Mutating an antibody Fv against a DUF7674 domain-containing protein

Target, a DUF7674 domain-containing protein from Bacteria candidate phyla: MADDDAMTPEELLGRLVRLFPDFAEYWNGPDNDERDSDGSFTLHGAFGEFSAYFCERYEELPAERVQALAWLLSECMADPDSDLDDAAASGFLENVAAERFHGDFERYLIGRPLEFYAQWGEGQGL

Starting Fv, VH and VL: VH: EVQLVESGGGLVQPGGSLRLSCAASGFTISDAWMHWVRQAPGKGLEWVASITLVYNLTYYADSVKGRFTISADTSKNTAYLQMNSLRAEDTAVYYCARDRESDDYPEGLDYWGQGTLVTVSS VL: DIQMTQSPSSLSASVGDRVTITCRASQSILIFLAWYQQKPGKAPKLLIYSADNLESGVPSRFSGSRSGTDFTLTISSLQPEDFATYYCQQELKFPFTFGQGTKVEIK

The predicted pose of the binder on its target:
């Protein structure tokens, strides 16, 4: 029964939108190609669209919400062999790593999210 | 002014079905998260289900997954809880509640209906 | 699931007393905690959101605080109308679990 509670794309989106209510502009906007015609989407799609929102809005986000996101990333990346880890790493962290806020956001991260993100440090081959 | 009015409770046999309604006024349910929370007689509060029409998403407590369906009809500004395969342990007062419409942090369940009693008994 | 453990389960106090109710989360929930008051036969009423923000219309004798995963609801000077059961709820992640409740009785 515990394994049946693994985070689904819908649960991930629910977690993100409760932390960042104005993400609705991006998720429901005309440029979001991450939803299929039946409304379905993937873990990568949710993180990918969210990464665009995060890159544009970072300077306006309250520190507490950014901290909650960092904890969510730790939850997502707890099993490095999971689809959820891959989506968080390549769908989100890799997409935001080249931004000017890199060093500031890095300070919220611990563990595997930090280890992955730090390898993309500003000026390190990017 | 915000109001939520539940209806549809009653006596039902185990294995039966019931549909609860939550008629909303003073706000538009398509702009809010709506929740069902239940309370068994003499017991504490238990979250049951949530719906957001902003993202067209639904969420359920494990105890009701597969048996209950939350939905909404925006033309009637009403949320619903379809309860199937009812069990004695589903006996409770069922409240609907609104998450605040604010574009900031989640701000708790700021408005609740009066509740509707569901009794599952032979 | 995140478990929310309230203590005490019940208490008796006199009008004018300072009353403290605690709620402990089984894992970090940051500030995502609400407190509710429920009187017999009534729906719950929101008192505190985001751990320490007072809901509009709630008397200032109510306050909330957080230390790590421990959350506290304080009534600085208990009034007769504060006879009720109090619940905490975490709002960080599904399922949005409630504490088991604390019944406050006025002596």
């Amino acid at each position: 029964m515990a394994d049946d509670d693994a985070m689904t794309p819908e649960e991930l989106l629910g977690r993100l939108v409760r932390l960042f209510p104005d993400f609705a502009e991006y998720w429901n906007g005309p440029d979001n190609d991450e939803r299929d015609s039946d409304g379905s989407f993937t873990l990568h799609g949710a993180f990918g669209e969210f990464s665009a929102y995060f890159c544009e809005r970072y300077e306006e986000l309250p520190a507490e919400r950014v901290q909650a996101l960092a904890w969510l990333l730790s939850e997502c990346m707890a099993d490095p062999d999971s689809d959820l880890d891959d989506a968080a790493a390549s769908g989100f962290l890799e997409n935001v790593a080249a931004e000017r806020f890199h060093g500031d956001f890095e300070r919220y991260l611990i563990g595997r999210p930090l280890e992955f993100y730090a390898q993309w440090g500003e000026g390190q081959g990017l | 002014e915000v109001q939520l009015v539940e209806s549809g409770g009653g006596l039902v046999q185990p294995g039966g079905s019931l549909r609860l309604s939550c008629a909303a006024s003073g706000f538009t349910i398509s702009d809010a998260w709506m929740h069902w929370v239940r309370q068994a007689p003499g017991k504490g509060l238990e979250w049951v289900a949530s719906i957001t029409l902003v993202y067209n998403l639904t969420y359920y407590a494990d105890s009701v997954k597969g048996r209950f369906t939350i939905s909404a009809d925006t033309s009637k500004n009403t949320a619903y809880l379809q309860m199937n395969s009812l069990r004695a342990e589903d006996t409770a007062v069922y409240y609907c509640a609104r998450d605040r419409e604010s574009d900031d942090y989640p701000e708790g369940l700021d408005y609740w209906g009066q509740g509707t009693l569901v009794t599952v008994s032979s | 699931d995140i478990q929310m453990t309230q203590s005490p389960s019940s208490l008796s106090a006199s009008v004018g007393d300072r009353v403290t109710i605690t709620c402990r989360a089984s894992q970090s929930i940051l500030i995502f905690l609400a407190w509710y008051q429920q009187k017999p036969g009534k729906a719950p009423k929101l008192l505190i959101y985001s751990a320490d923000n007072l809901e509009s219309g709630v008397p200032s004798r109510f306050s909330g605080s957080r230390s790590g995963t421990d959350f506290t609801l304080t009534i600085s000077s208990l009034q007769p109308e504060d006879f009720a059961t109090y619940y905490c709820q975490q709002e960080l992640k599904f399922p949005f679990t409630f504490g088991q409740g604390t019944k406050v009785e006025i002596k």

The site is mostly helical. It spans target residues Glu10 to Asn28, including Arg18, and a second stretch from Pro62 to Glu75. Numbering is sequential along each chain. Binder residues carry a VH or VL prefix, and unprefixed residues belong to the target.

All structures and binding effects here are computed, not measured. Each variant is built on the incumbent, the best design so far, and compared with it.

In the VH Asp99Tyr and VH Asp104Leu variant, predicted recognition of the target is far poorer than in the starting design. Both positions lie in CDR-H3, where VH Asp99 forms a salt bridge with Arg18 and VH Asp104 only grazes Pro21. The variant cannot be placed reliably on the target, so its contacts are unknown. Losing the acid opposite Arg18 is a plausible cause. The starting design remains the incumbent.

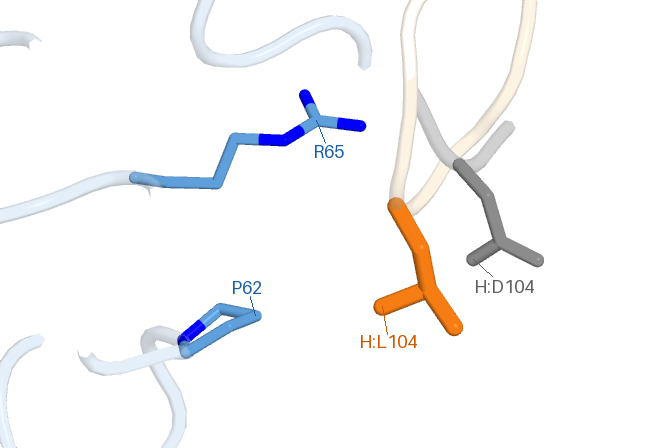
VH Asp104Leu near Pro62 and Arg65, with the old side chain gray, the new one orange and target residues blue. Throughout, dashed lines are the polar contacts of just the one model drawn; the discussion ignores those that don't recur across predictions.

For VH Tyr59Asn with VL Phe96Tyr, modelled affinity is lower than the incumbent's. In CDR-H2, VH Tyr59 rests against Glu10 and hydrogen-bonds to the backbone of Glu10 and Gly14, whereas the shorter asparagine makes no lasting contact. In CDR-L3, VL Tyr96 trades packing against Arg18 for a hydrogen bond, which apparently does not offset the losses. Neither mutation is kept.

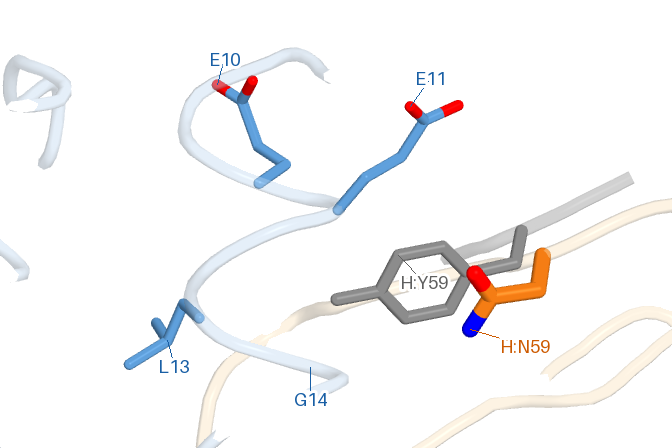
VH Tyr59Asn beside Glu10, Glu11, Leu13 and Gly14.

With VH Tyr55Phe and VH Asp99Glu, predicted binding gets better. In CDR-H2, VH Phe55 gives up hydrogen bonds to the Pro21 and Ala24 backbone but still lies against Val17, Ala24 and Trp27, a hydrophobic patch suited to an aromatic ring. VH Glu99 preserves the Arg18 salt bridge with a longer side chain. Elsewhere some packing is lost, while new salt bridges join VH Asp104 to Arg65 and VL Arg66 to Glu64, and these may contribute to the gain. Both mutations enter the incumbent.

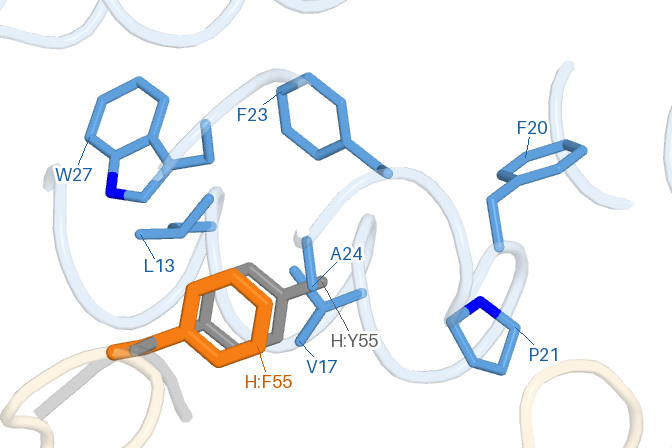
VH Tyr55Phe among Val17, Pro21, Ala24 and Trp27.

As a result of VH Val54Asn and VH Leu57His, computed affinity decreases sharply. In the incumbent's CDR-H2, VH Val54 makes a backbone hydrogen bond to Asn28, and VH Leu57 sits against Glu10 and Leu13. The variant yields no dependable model of the complex. More polar side chains may suit this partly hydrophobic surface badly, but the two effects cannot be separated. Both mutations are dropped.

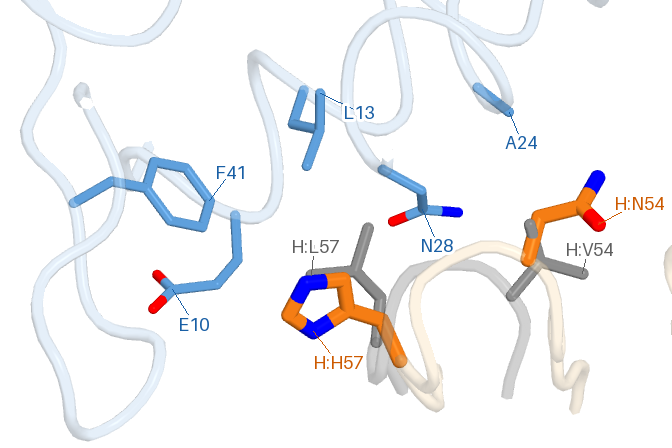
VH Val54Asn and VH Leu57His with Glu10, Leu13, Ala24, Asn28 and Phe41.

The VH Trp33Asp and VL Leu92Met variant's engagement with the target is predicted to fade markedly. VH Trp33 in CDR-H1 packs against Arg18, which the small aspartate hardly reaches, and VH Tyr59 also loses its bond to Gly14. VL Met92 in CDR-L3 meets Leu19 just as leucine does. Since aromatic faces pair well with arginine, the missing indole is the likelier culprit. The incumbent stands.

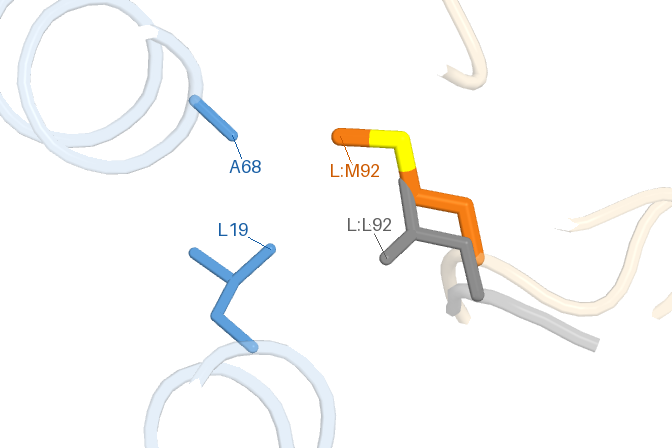
VL Leu92Met next to Leu19 and Ala68.

In the VH Phe55Tyr and VH Asp103Pro variant, predicted recognition is about equal to the incumbent's. The restored tyrosine keeps the ring's packing and regains a hydrogen bond to the Ala24 backbone. VH Asp103 only skims Pro21 and Asp22, while the proline's backbone hydrogen-bonds with that of Asp22. However, the salt bridge from VH Asp104 to Arg65 disappears, so gains and losses may cancel. Neither mutation is carried forward.

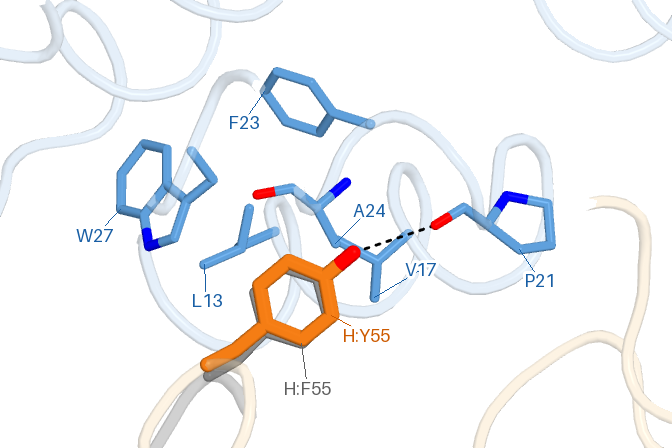
VH Phe55Tyr among Val17, Pro21, Ala24 and Trp27.

For VH Asp104Gly with VL Leu30Gly, modelled affinity is higher than the incumbent's. Direct contacts do not explain this, because both positions lose them. VH Asp104 gives up its salt bridge and backbone hydrogen bond to Arg65, and VL Leu30 in CDR-L1 its packing against Glu64 and Ala68. The glycines scarcely meet the target, but they may let the loops settle differently: VH Glu107 now pairs with Arg65, VH Tyr105 reaches Pro21 and VH Tyr59 reaches Glu11. This variant becomes the incumbent.

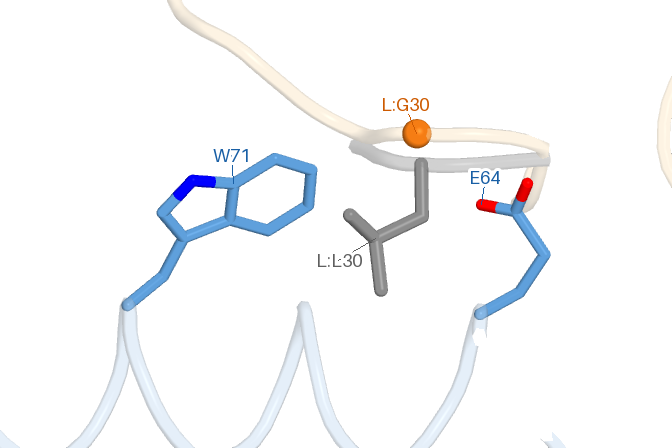
VL Leu30Gly near Glu64 and Trp71, with the old binder laid onto the new pose.

When it comes to VH Tyr105Arg and VL Ile31Leu, predicted binding gets much worse. VH Tyr105 in CDR-H3 lies across Pro21, Pro62 and Arg65, whereas the arginine merely brushes Arg65. VH Glu107 loses its salt bridge, and VH Pro106 its packing against Arg18. VL Leu31 keeps the isoleucine's contact with Glu64, so suspicion falls mainly on replacing a ring with a positive charge beside Arg65. The pair is discarded.

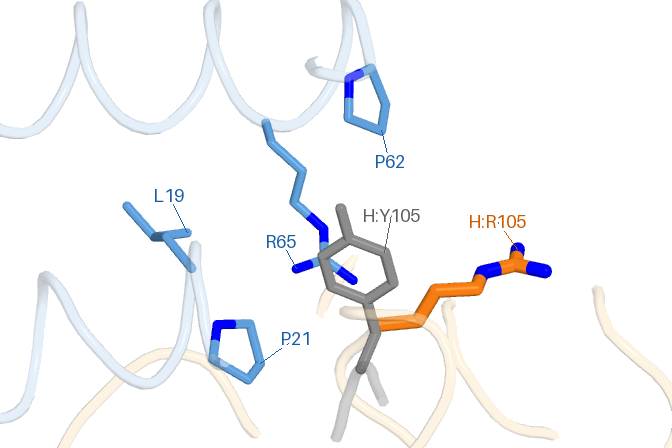
VH Tyr105Arg with Leu19, Pro21, Pro62 and Arg65.

After VH Gly104His and VL Ile29Leu, computed affinity holds. VH His104 grazes Pro21, as glycine does, and also Asp22. VL residue 29 in CDR-L1 has only marginal contact with Trp71 in either form. Both positions sit at the rim of the interface, which probably explains the tolerance. The incumbent is unchanged.

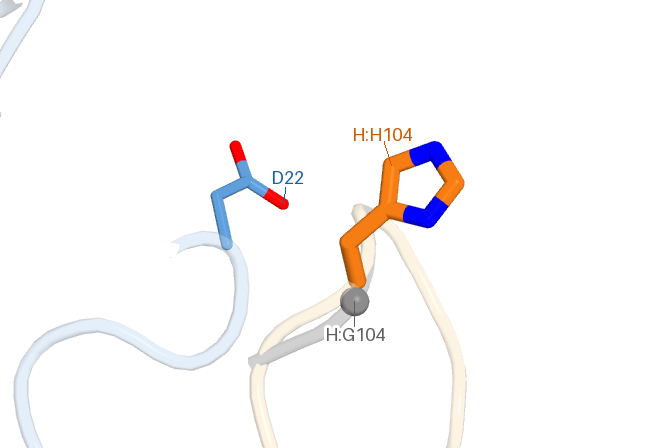
VH Gly104His near Asp22.

The VL Ser28Asn and VL Glu91Asp variant's engagement with the target is expected to intensify. VL Asn28 in CDR-L1 rests on Trp71 as serine does, and VL Asp91 in CDR-L3 stays at the fringe of Arg18, like the glutamate. The only contact gained is packing of VH Tyr59 against Glu10, so the contacts say little about why these conservative changes help. Both pass into the new incumbent.

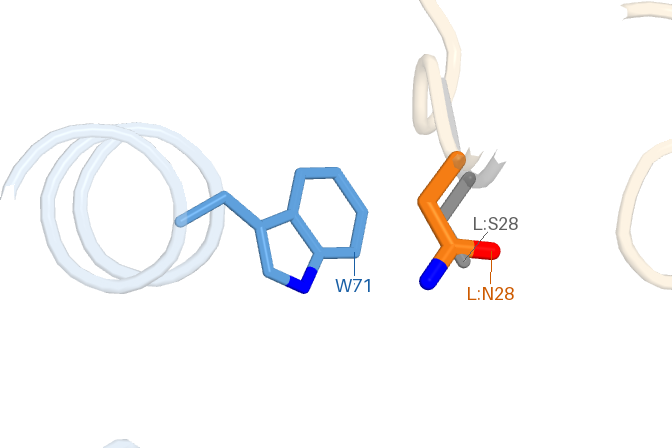
VL Ser28Asn beside Trp71.

In the VL Gly30Lys and VL Lys93Arg variant, predicted recognition is far poorer than in the incumbent. Where glycine only skims Trp71, VL Lys30 packs against it and Gln67 and forms a salt bridge with Glu64. VL Arg93 in CDR-L3 keeps the Glu75 salt bridge and stays near the like-charged Arg15, but no longer packs against it. Across the interface, VH Val54 and VH Tyr59 lose hydrogen bonds to Asn28 and Glu10, and VH Leu57 leaves Leu13. Local gains may therefore come at the cost of the CDR-H2 fit. Neither mutation is kept.

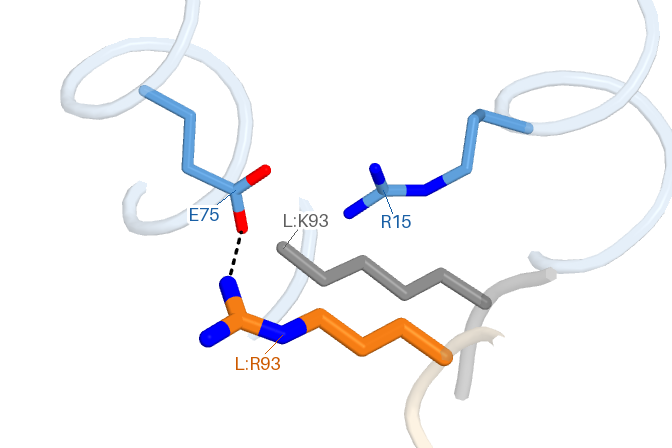
VL Lys93Arg with Arg15 and Glu75.

For VH Glu99Met with VH Gly104Ile, modelled affinity is lower than the incumbent's. Neutral methionine cannot keep the Arg18 salt bridge, and VH Ile104 remains peripheral, now near Arg65 instead of Pro21. Arg18 changes partners, gaining a salt bridge with VL Asp91 and contact with VL Phe32 while losing VH Trp33 and VL Phe94. This arrangement seems an incomplete substitute for an acid at VH position 99. The incumbent stays.

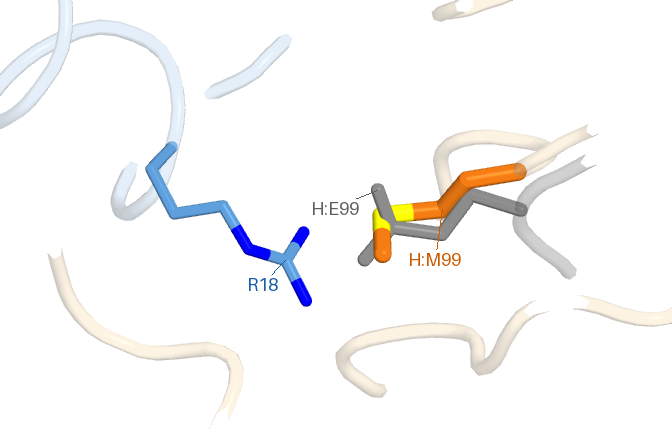
VH Glu99Met beside Arg18.

With VH Trp33Thr and VL Ile31Tyr, predicted binding gets much worse. VH Trp33 packs against Arg18 and VL Ile31 against Glu64, but neither replacement holds a stable contact. CDR-H2 again loses its hydrogen bonds to Asn28 and Glu10. The result fits a need for the large ring beside Arg18, although the bulkier VL Tyr31 may share the blame. Both mutations are dropped.

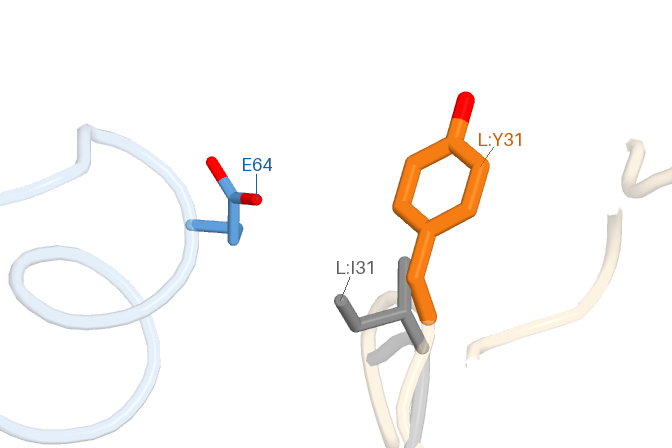
VL Ile31Tyr near Glu64.

As a result of VH Leu57Lys and VL Phe96Ile, computed affinity decreases. VH Lys57 exchanges the leucine's packing against Glu10 and Leu13 for a hydrogen bond to the Glu10 backbone, with no salt bridge despite the opposite charges. VH Tyr59 loses its hold on Glu10, and VH Val54 its bond to Asn28. VL Ile96 does not maintain the phenylalanine's contact with Arg18. Lost packing at either position could account for the decline, and the pair is not kept.

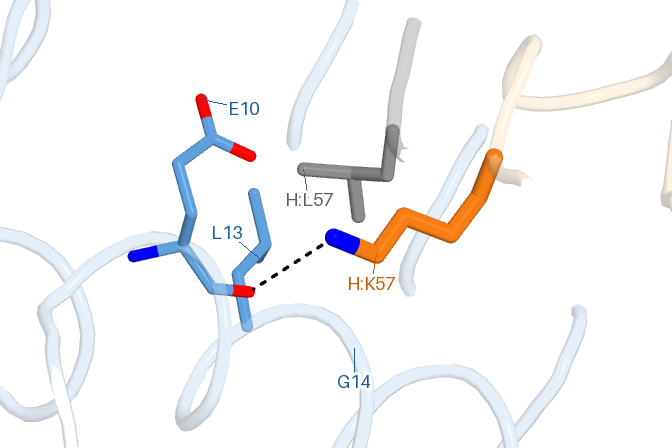
VH Leu57Lys with Glu10, Leu13 and Gly14.

The best design is the last incumbent, carrying VH Tyr55Phe, VH Asp99Glu, VH Asp104Gly, VL Ser28Asn, VL Leu30Gly and VL Glu91Asp. It is predicted to bind far better than the starting Fv, and its interface is modelled with confidence.

Final Fv: VH: EVQLVESGGGLVQPGGSLRLSCAASGFTISDAWMHWVRQAPGKGLEWVASITLVFNLTYYADSVKGRFTISADTSKNTAYLQMNSLRAEDTAVYYCARERESDGYPEGLDYWGQGTLVTVSS VL: DIQMTQSPSSLSASVGDRVTITCRASQNIGIFLAWYQQKPGKAPKLLIYSADNLESGVPSRFSGSRSGTDFTLTISSLQPEDFATYYCQQDLKFPFTFGQGTKVEIK

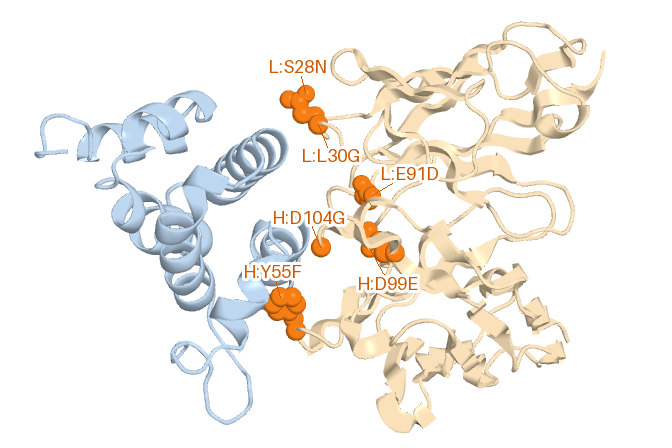
The final complex, with the target pale blue, the binder pale orange and side chains that differ from the start as orange spheres.

The predictions favor a binder that surrounds Arg18 with an acid and rings. VH Glu99 supplies the salt bridge, while VH Trp33, VH Pro106, VL Phe94 and VL Phe96 supply the packing. In CDR-H2 they favor an aromatic at VH position 55 against Val17, Ala24 and Trp27, with the hydroxyl apparently optional. Beside it, hydrophobic VH Leu57 covers Leu13, VH Tyr59 reaches the Glu10 and Gly14 backbone, and VH Val54 makes its backbone bond to Asn28.

On the second stretch, the favored design puts aromatic VH Tyr105 against Pro62 and Arg65, VL Ile31 against Glu64, VL Phe32 against Arg65 and Ala68, VL Asn28 on Trp71 and basic VL Lys93 opposite Glu75. Glycines at VH position 104 and VL position 30 are favored together. Because mutations come in pairs, each single-position preference is an inference. The predictions argue against neutralizing VH position 99, stripping rings from around Arg18, making VH position 57 polar, putting a positive charge beside Arg65, or adding contacts at the rim while those of CDR-H2 slip away.